The target is bacterial 6-carboxy-5,6,7,8-tetrahydropterin synthase.

Target sequence: MIIYKSFTFDSAHYLPEVQKGHKCGNMHGHTYSLKVFVSGEIDPVTCWFMDFEDLKNTINPVIARLDHQVLNEIEGLENPTTENVVIWIWNQIYSRLPELVKLELSETPGSGVIYEGR

Starting nanobody, numbered sequentially along the chain: ELQLVESGGGLVQAGGSLTVSCAASGFDITLARMGWSRQAPGKERELVAAISGFGVIRYADTVKGRFTISRDNAKNTLYLQMNSLKPEDTAMYYCAAKYRDVDAEDPSPYLYWGQGTQVTVSG

Here is the predicted structure of the unmutated complex.
Amino acid sequence: MIIYKSFTFDSAHYLPEVQKGHKCGNMHGHTYSLKVFVSGEIDPVTCWFMDFEDLKNTINPVIARLDHQVLNEIEGLENPTTENVVIWIWNQIYSRLPELVKLELSETPGSGVIYEGR
Amino acid sequence: ELQLVESGGGLVQAGGSLTVSCAASGFDITLARMGWSRQAPGKERELVAAISGFGVIRYADTVKGRFTISRDNAKNTLYLQMNSLKPEDTAMYYCAAKYRDVDAEDPSPYLYWGQGTQVTVSG
Repeated sequence: MIIYKSFTFDSAHYLPEVQKGHKCGNMHGHTYSLKVFVSGEIDPVTCWFMDFEDLKNTINPVIARLDHQVLNEIEGLENPTTENVVIWIWNQIYSRLPELVKLELSETPGSGVIYEGR
Repeated sequence: ELQLVESGGGLVQAGGSLTVSCAASGFDITLARMGWSRQAPGKERELVAAISGFGVIRYADTVKGRFTISRDNAKNTLYLQMNSLKPEDTAMYYCAAKYRDVDAEDPSPYLYWGQGTQVTVSG
């Protein structure tokens, strides 16, 4: 069984050609939509599984590091394309969230990036 | 090979305290969602407490305020400190780990269990 939860964060970025020393030239803001998909293997004896509250509490701190931030100023997100942002999020959580199956990240409704690791 | 070995179970009087331990080998417990489940005679196994690799803690309602889950990362050991014990807490207590070896050829996550340690609370 796979469960997911949706998260949003509001972040800005500037284009890579912005002049050195000043990062305000081509500033763009987006409301990102993130879906985090986790697998819950239900042991019929113990009913051990990750629930939505566990997932929320695990992901909210990562969202807080992105929300209301200029992404280019975050280490590892100096070029914050949608693809690079979703990979960065994956790398923050994959090794410590064994239930993680995939991420979906969207900057604009109707399109997005799906990342399942390698 | 991954192993979970529980210890510290025993007989205790109601109102007393006991700490059970789970020594893990073959993986770093900070990379897993670790937890305790218990099974009383004639009952289904139930989650007691869990702690994620990010330190997110969850307790069953029946033990909140009385039990504390913790880990010692240097000893690679999970603990459950049980206070104000009641006869209803009598059960076999199992350590569990949901773990993915991110470097393995097959990085599928698995749920691993220890053999359990018996806790008996007498009135």

All structures and binding outcomes here are computer predictions, not measurements.

Round 1 mutates the binder's Leu31 to Tyr in CDR1 and Lys98 to Leu in CDR3, and is predicted to improve binding. Tyr31 keeps the contact with target Ser95 and extends to Arg96, while Leu98 stays against target Pro98 and adds Glu99. Broader packing at either site could be responsible. This variant becomes the template, the running best on which further mutations are made.

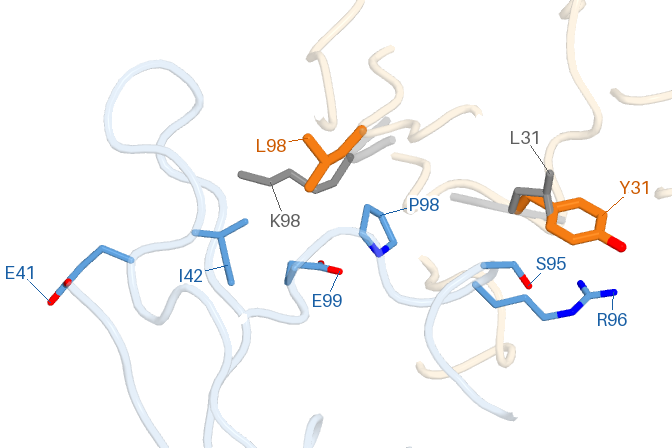
Leu31 to Tyr and Lys98 to Leu near target Ser95, Arg96, Pro98 and Glu99, with old side chains gray, new ones orange and target residues blue. Here and below, any dashes link polar atoms that lie close in one sampled model; some don't hold up in repeat predictions, and the text doesn't count them.

In round 2, Ala96 to Met and Arg100 to Leu, both in CDR3, are predicted to impair binding severely. No reliable complex emerges. In the template, Ala96 lies against target Trp48, and Arg100 hydrogen-bonds to target Tyr94 and the backbone of Leu97 and Pro98. A leucine side chain cannot supply those bonds, and methionine may crowd the tryptophan.

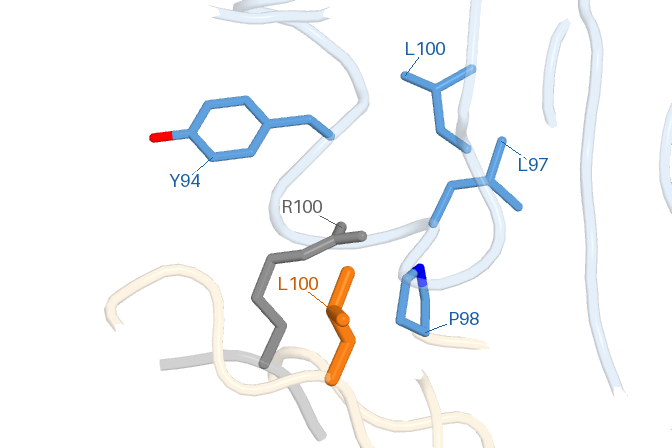
Arg100 to Leu beside target Tyr94, Leu97, Pro98 and Leu100.

Round 3 changes Phe54 to Arg and Arg58 to Lys in CDR2, and predicted binding is greatly impaired. The variant cannot be placed with confidence. The template's Phe54 rests on target Thr58, Ile93 and Arg96, so arginine would bring like charges together. Lysine may also reproduce Arg58's salt bridge to target Asp51 poorly.

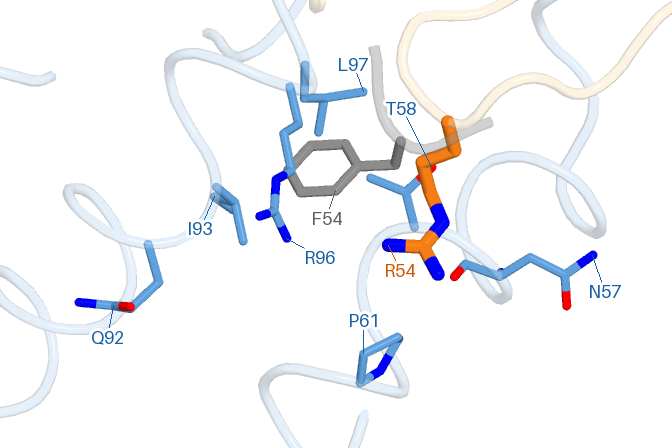
Phe54 to Arg among target Thr58, Ile93 and Arg96.

Round 4 combines Arg33 to Phe, Gly53 to Met and Ala96 to Glu, one in each CDR, and is predicted to impair binding sharply. Without a dependable pose, the reasons are conjecture. Phenylalanine cannot form Arg33's salt bridges to target Asp54 and Glu99, methionine adds bulk near target Arg96, and glutamate puts a charge against target Trp48.

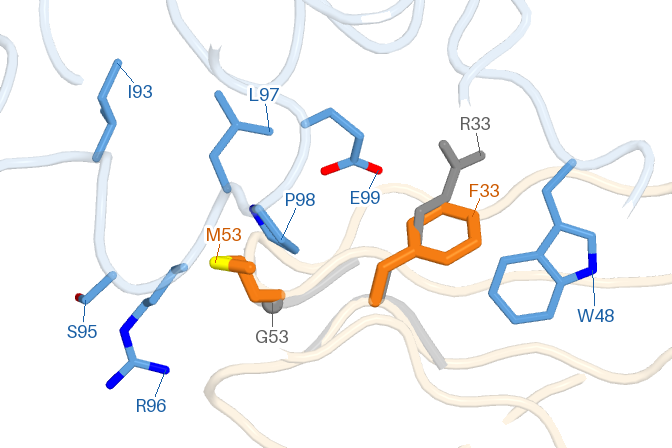
Arg33 to Phe and Gly53 to Met, laid onto the template's pose near target Trp48, Arg96 and Glu99.

For round 5, Gly35 to Lys in CDR1, Phe54 to Tyr and Ala97 to Leu in CDR3 bring a large predicted impairment. The binder shifts. Lys35 meets target Thr46 and Trp48, while Tyr54 leaves target Thr58 and Ile93 and hydrogen-bonds to Asp54 and Arg96. The new leucine makes no lasting contact, and binder Ala96 loses target Trp48. The added hydrogen bonds apparently do not repay the lost packing.

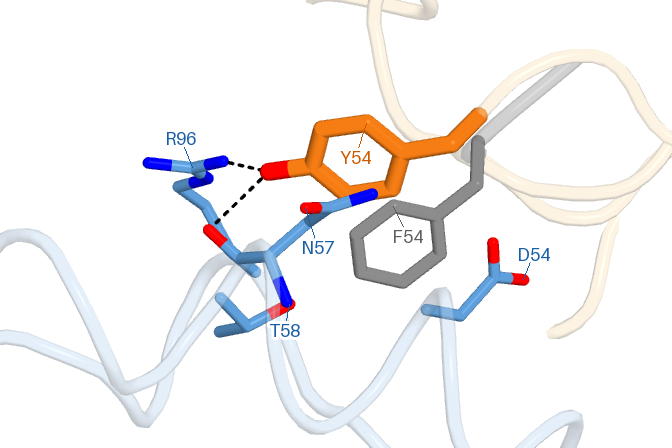
Phe54 to Tyr near target Asp54, Asn57, Thr58 and Arg96, with the old binder laid onto the new pose.

Round 6 tries Tyr31 to Ser and Gly35 to Phe, which leave predicted binding about the same. Ser31 only grazes target Ser95 and Arg96, and Phe35 settles on target Trp48 as binder Ala96 loses that contact. The effects may cancel, or both may be small. The round 1 template stays.

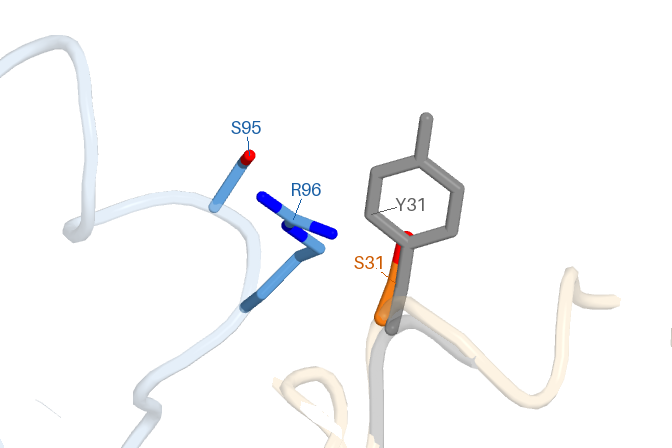
Tyr31 to Ser beside target Ser95 and Arg96.

Round 7 returns Tyr31 to Leu and changes Arg58 to His, and predicted binding improves. His58 gives up the salt bridge to target Asp51, keeps Phe49 and hydrogen-bonds to Asp54. Leu31 makes only glancing contact, but binder Leu47, Gly53 and Leu98 gain contacts with target Phe49, Arg96 and Trp48, respectively, suggesting a closer overall fit. Both mutations enter the template.

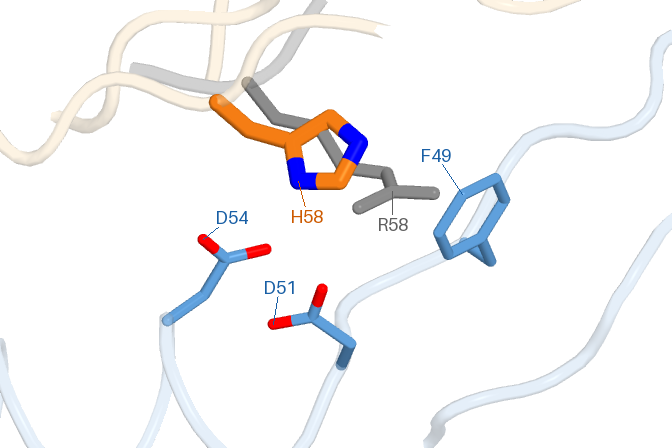
Arg58 to His with target Phe49, Asp51 and Asp54.

In round 8, Gly35 to Ala, Phe54 to Tyr and Leu98 to Asp are predicted to impair binding heavily. No convincing pose results. Aspartate would replace leucine's packing on target Trp48, Pro98 and Glu99 with a negative charge beside that glutamate. Tyrosine's hydroxyl may also suit the patch around target Ile93 poorly, though neither this round nor round 5 isolates it.

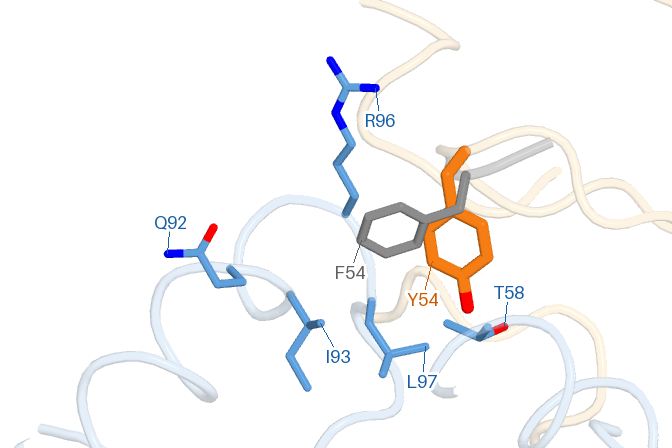
Phe54 to Tyr, laid onto the template's pose near target Thr58, Ile93 and Arg96.

Round 9 pairs Arg33 to Tyr with Leu111 to Asp in CDR3, and the predicted impairment is large. Tyr33 preserves the hydrogen bond to the backbone of target Phe49 but loses the salt bridges to Asp54 and Glu99. Asp111 hydrogen-bonds to target Trp48 where leucine packed against it, probably a poor trade beside a mostly nonpolar ring.

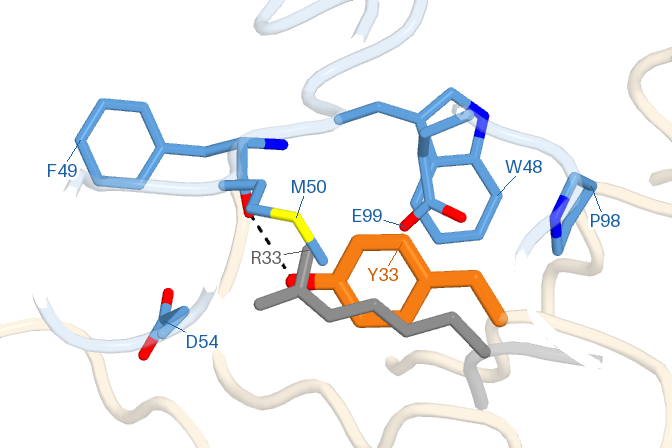
Arg33 to Tyr among target Trp48, Phe49, Asp54 and Glu99.

Round 10 brings Ser52 to Asn in CDR2, His58 to Ser and Leu98 to Phe, together predicted to improve binding. Asn52 hydrogen-bonds to target Thr58, where serine had no steady partner. Phe98 holds target Trp48, Pro98 and Glu99, and its larger ring reaches Gly40. These gains seem to outweigh losing His58's hydrogen bond to target Asp54 and Arg33's salt bridge to target Glu99. All three mutations are carried forward.

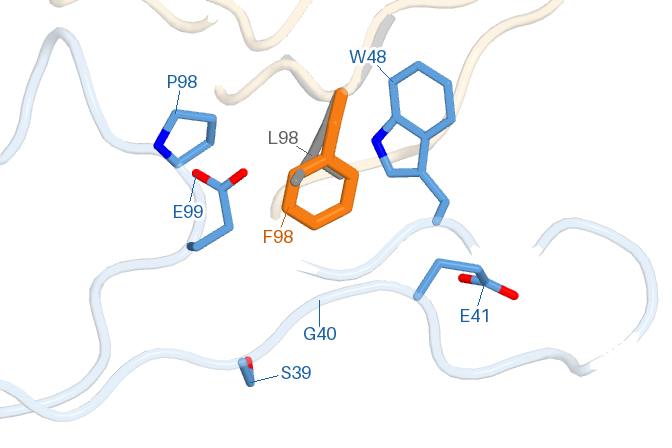
Leu98 to Phe beside target Gly40, Trp48, Pro98 and Glu99.

With Val56 to Tyr in CDR2, Phe98 to Gln and Arg100 to Met, round 11 is predicted to impair binding greatly. The pose is too uncertain to interpret. Tyrosine may be too large for valine's place against target Asp54, Asn57 and Thr58, glutamine forfeits the aromatic packing, and methionine cannot replace arginine's hydrogen bonds to the target backbone.

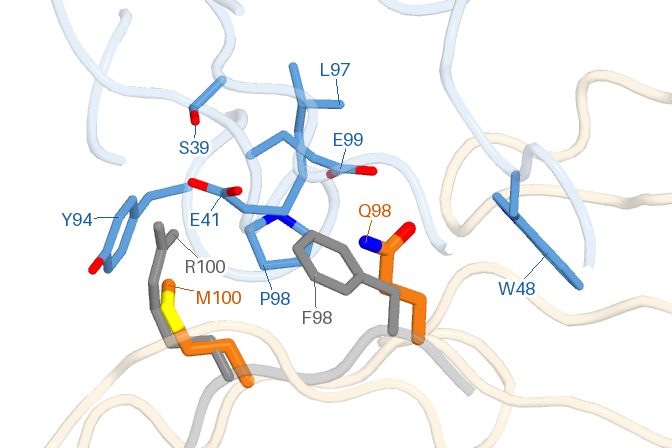
Phe98 to Gln and Arg100 to Met near target Trp48, Tyr94 and Pro98.

Round 12 changes Met34 to Trp in CDR1 and Asn52 to Tyr, severely impairing predicted binding. No trustworthy complex forms. Tyrosine probably cannot mimic asparagine's short hydrogen-bonding reach to target Thr58. Met34 scarcely contacts target Trp48, so the interface says little about it, though a tryptophan there might disturb the nanobody's own core.

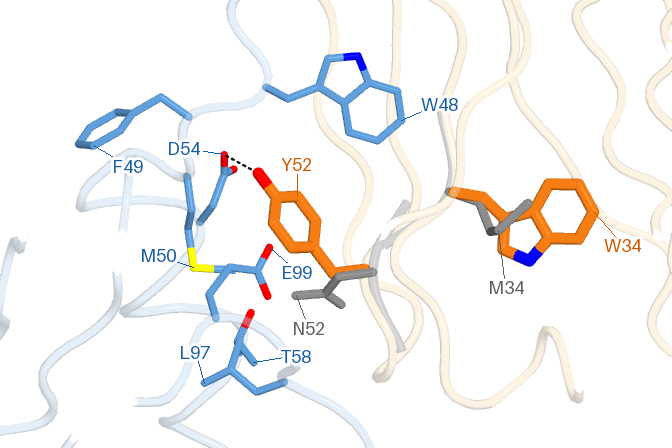
Met34 to Trp and Asn52 to Tyr with target Trp48, Asp54 and Thr58.

In round 13, Arg33 to Lys and Phe98 to Ile are predicted to impair binding. Lys33 touches target Trp48 and pairs with Glu99 instead of Asp54. Ile98 keeps target Trp48 and Pro98 and adds Ile42, but loses Gly40 and Glu99. Conserving charge and hydrophobicity seems insufficient, so shape probably matters at one site or both.

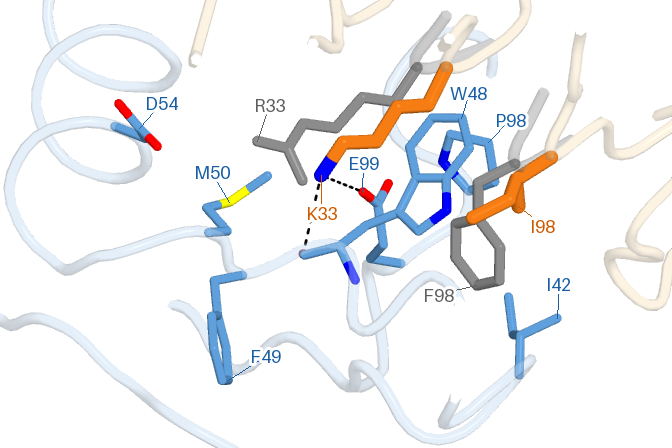
Arg33 to Lys and Phe98 to Ile near target Ile42, Trp48, Asp54 and Glu99.

Round 14 introduces Val56 to Thr, Val102 to Ile in CDR3 and Leu111 to Asp, and predicted binding is impaired. Thr56 gains a hydrogen bond to target Thr58 but loses Asn57, and Ile102 keeps valine's contacts with target Tyr94 and Ser95. Asp111 leaves target Trp48, while binder Arg33 switches from target Asp54 to Glu99. These last two changes are plausible costs.

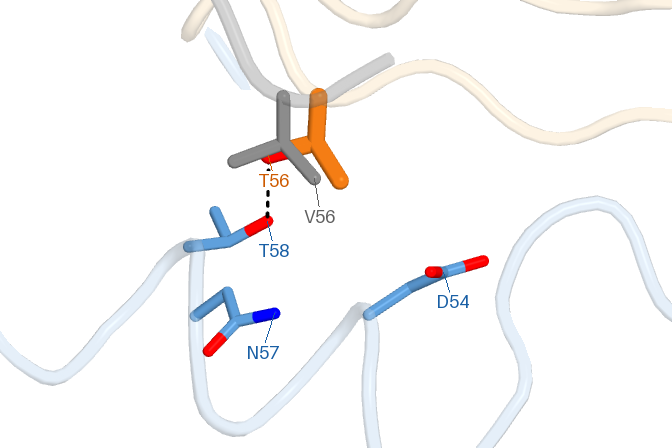
Val56 to Thr against target Asp54, Asn57 and Thr58.

Round 15 makes Asn52 to Asp, Phe98 to Lys and Leu111 to Asp, which are predicted to impair binding markedly and yield no credible pose. Two hydrophobic neighbors of target Trp48 become charged, likely explaining much of the large loss. The new aspartates could also be repelled by target Asp54 and Glu41.

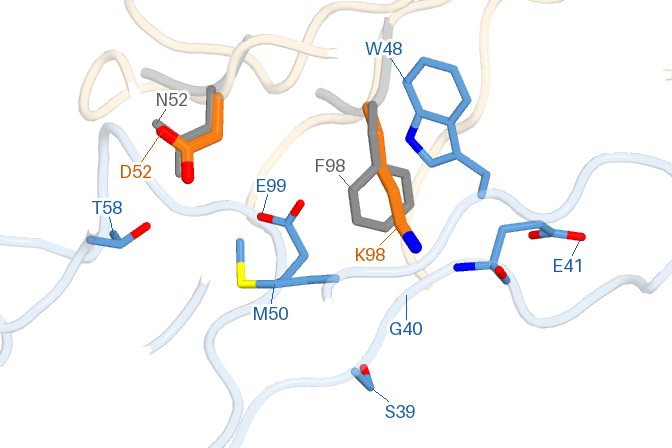
Asn52 to Asp and Phe98 to Lys, laid onto the template's pose near target Trp48, Thr58 and Glu99.

The best design overall is the round 10 template, with a confidently modelled interface and far better predicted binding than the start. Its net mutations are Ser52 to Asn, Arg58 to Ser and Lys98 to Phe.

Final sequence: ELQLVESGGGLVQAGGSLTVSCAASGFDITLARMGWSRQAPGKERELVAAINGFGVISYADTVKGRFTISRDNAKNTLYLQMNSLKPEDTAMYYCAAFYRDVDAEDPSPYLYWGQGTQVTVSG

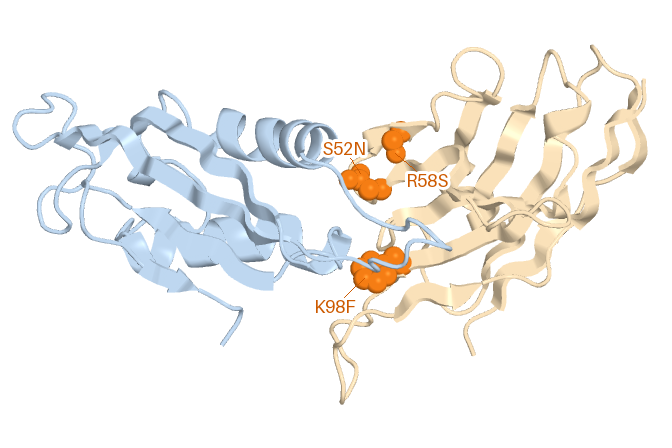
The final complex, with the target pale blue, the binder pale orange and side chains that differ from the start as orange spheres.

The predictions favor a binder that surrounds target Trp48 with nonpolar side chains: Leu47, a small Ala96, Leu111 and an aromatic Phe98 that also covers target Pro98. Binder Phe54 and Val56 pack on the helical surface around target Thr58, and binder Val102 on target Tyr94 and Ser95. The favored polar contacts are Arg33 with target Asp54, Asn52 with target Thr58, and Arg100 with the target backbone at Pro98 and Leu100. Binder positions 31 and 58 appear more tolerant.

The predictions disfavor replacing Arg33 or Arg100, introducing charge around target Trp48, making binder position 54 more polar, and putting bulky rings at 52 or 56. Because every round changes several residues, these preferences are inferred from combinations.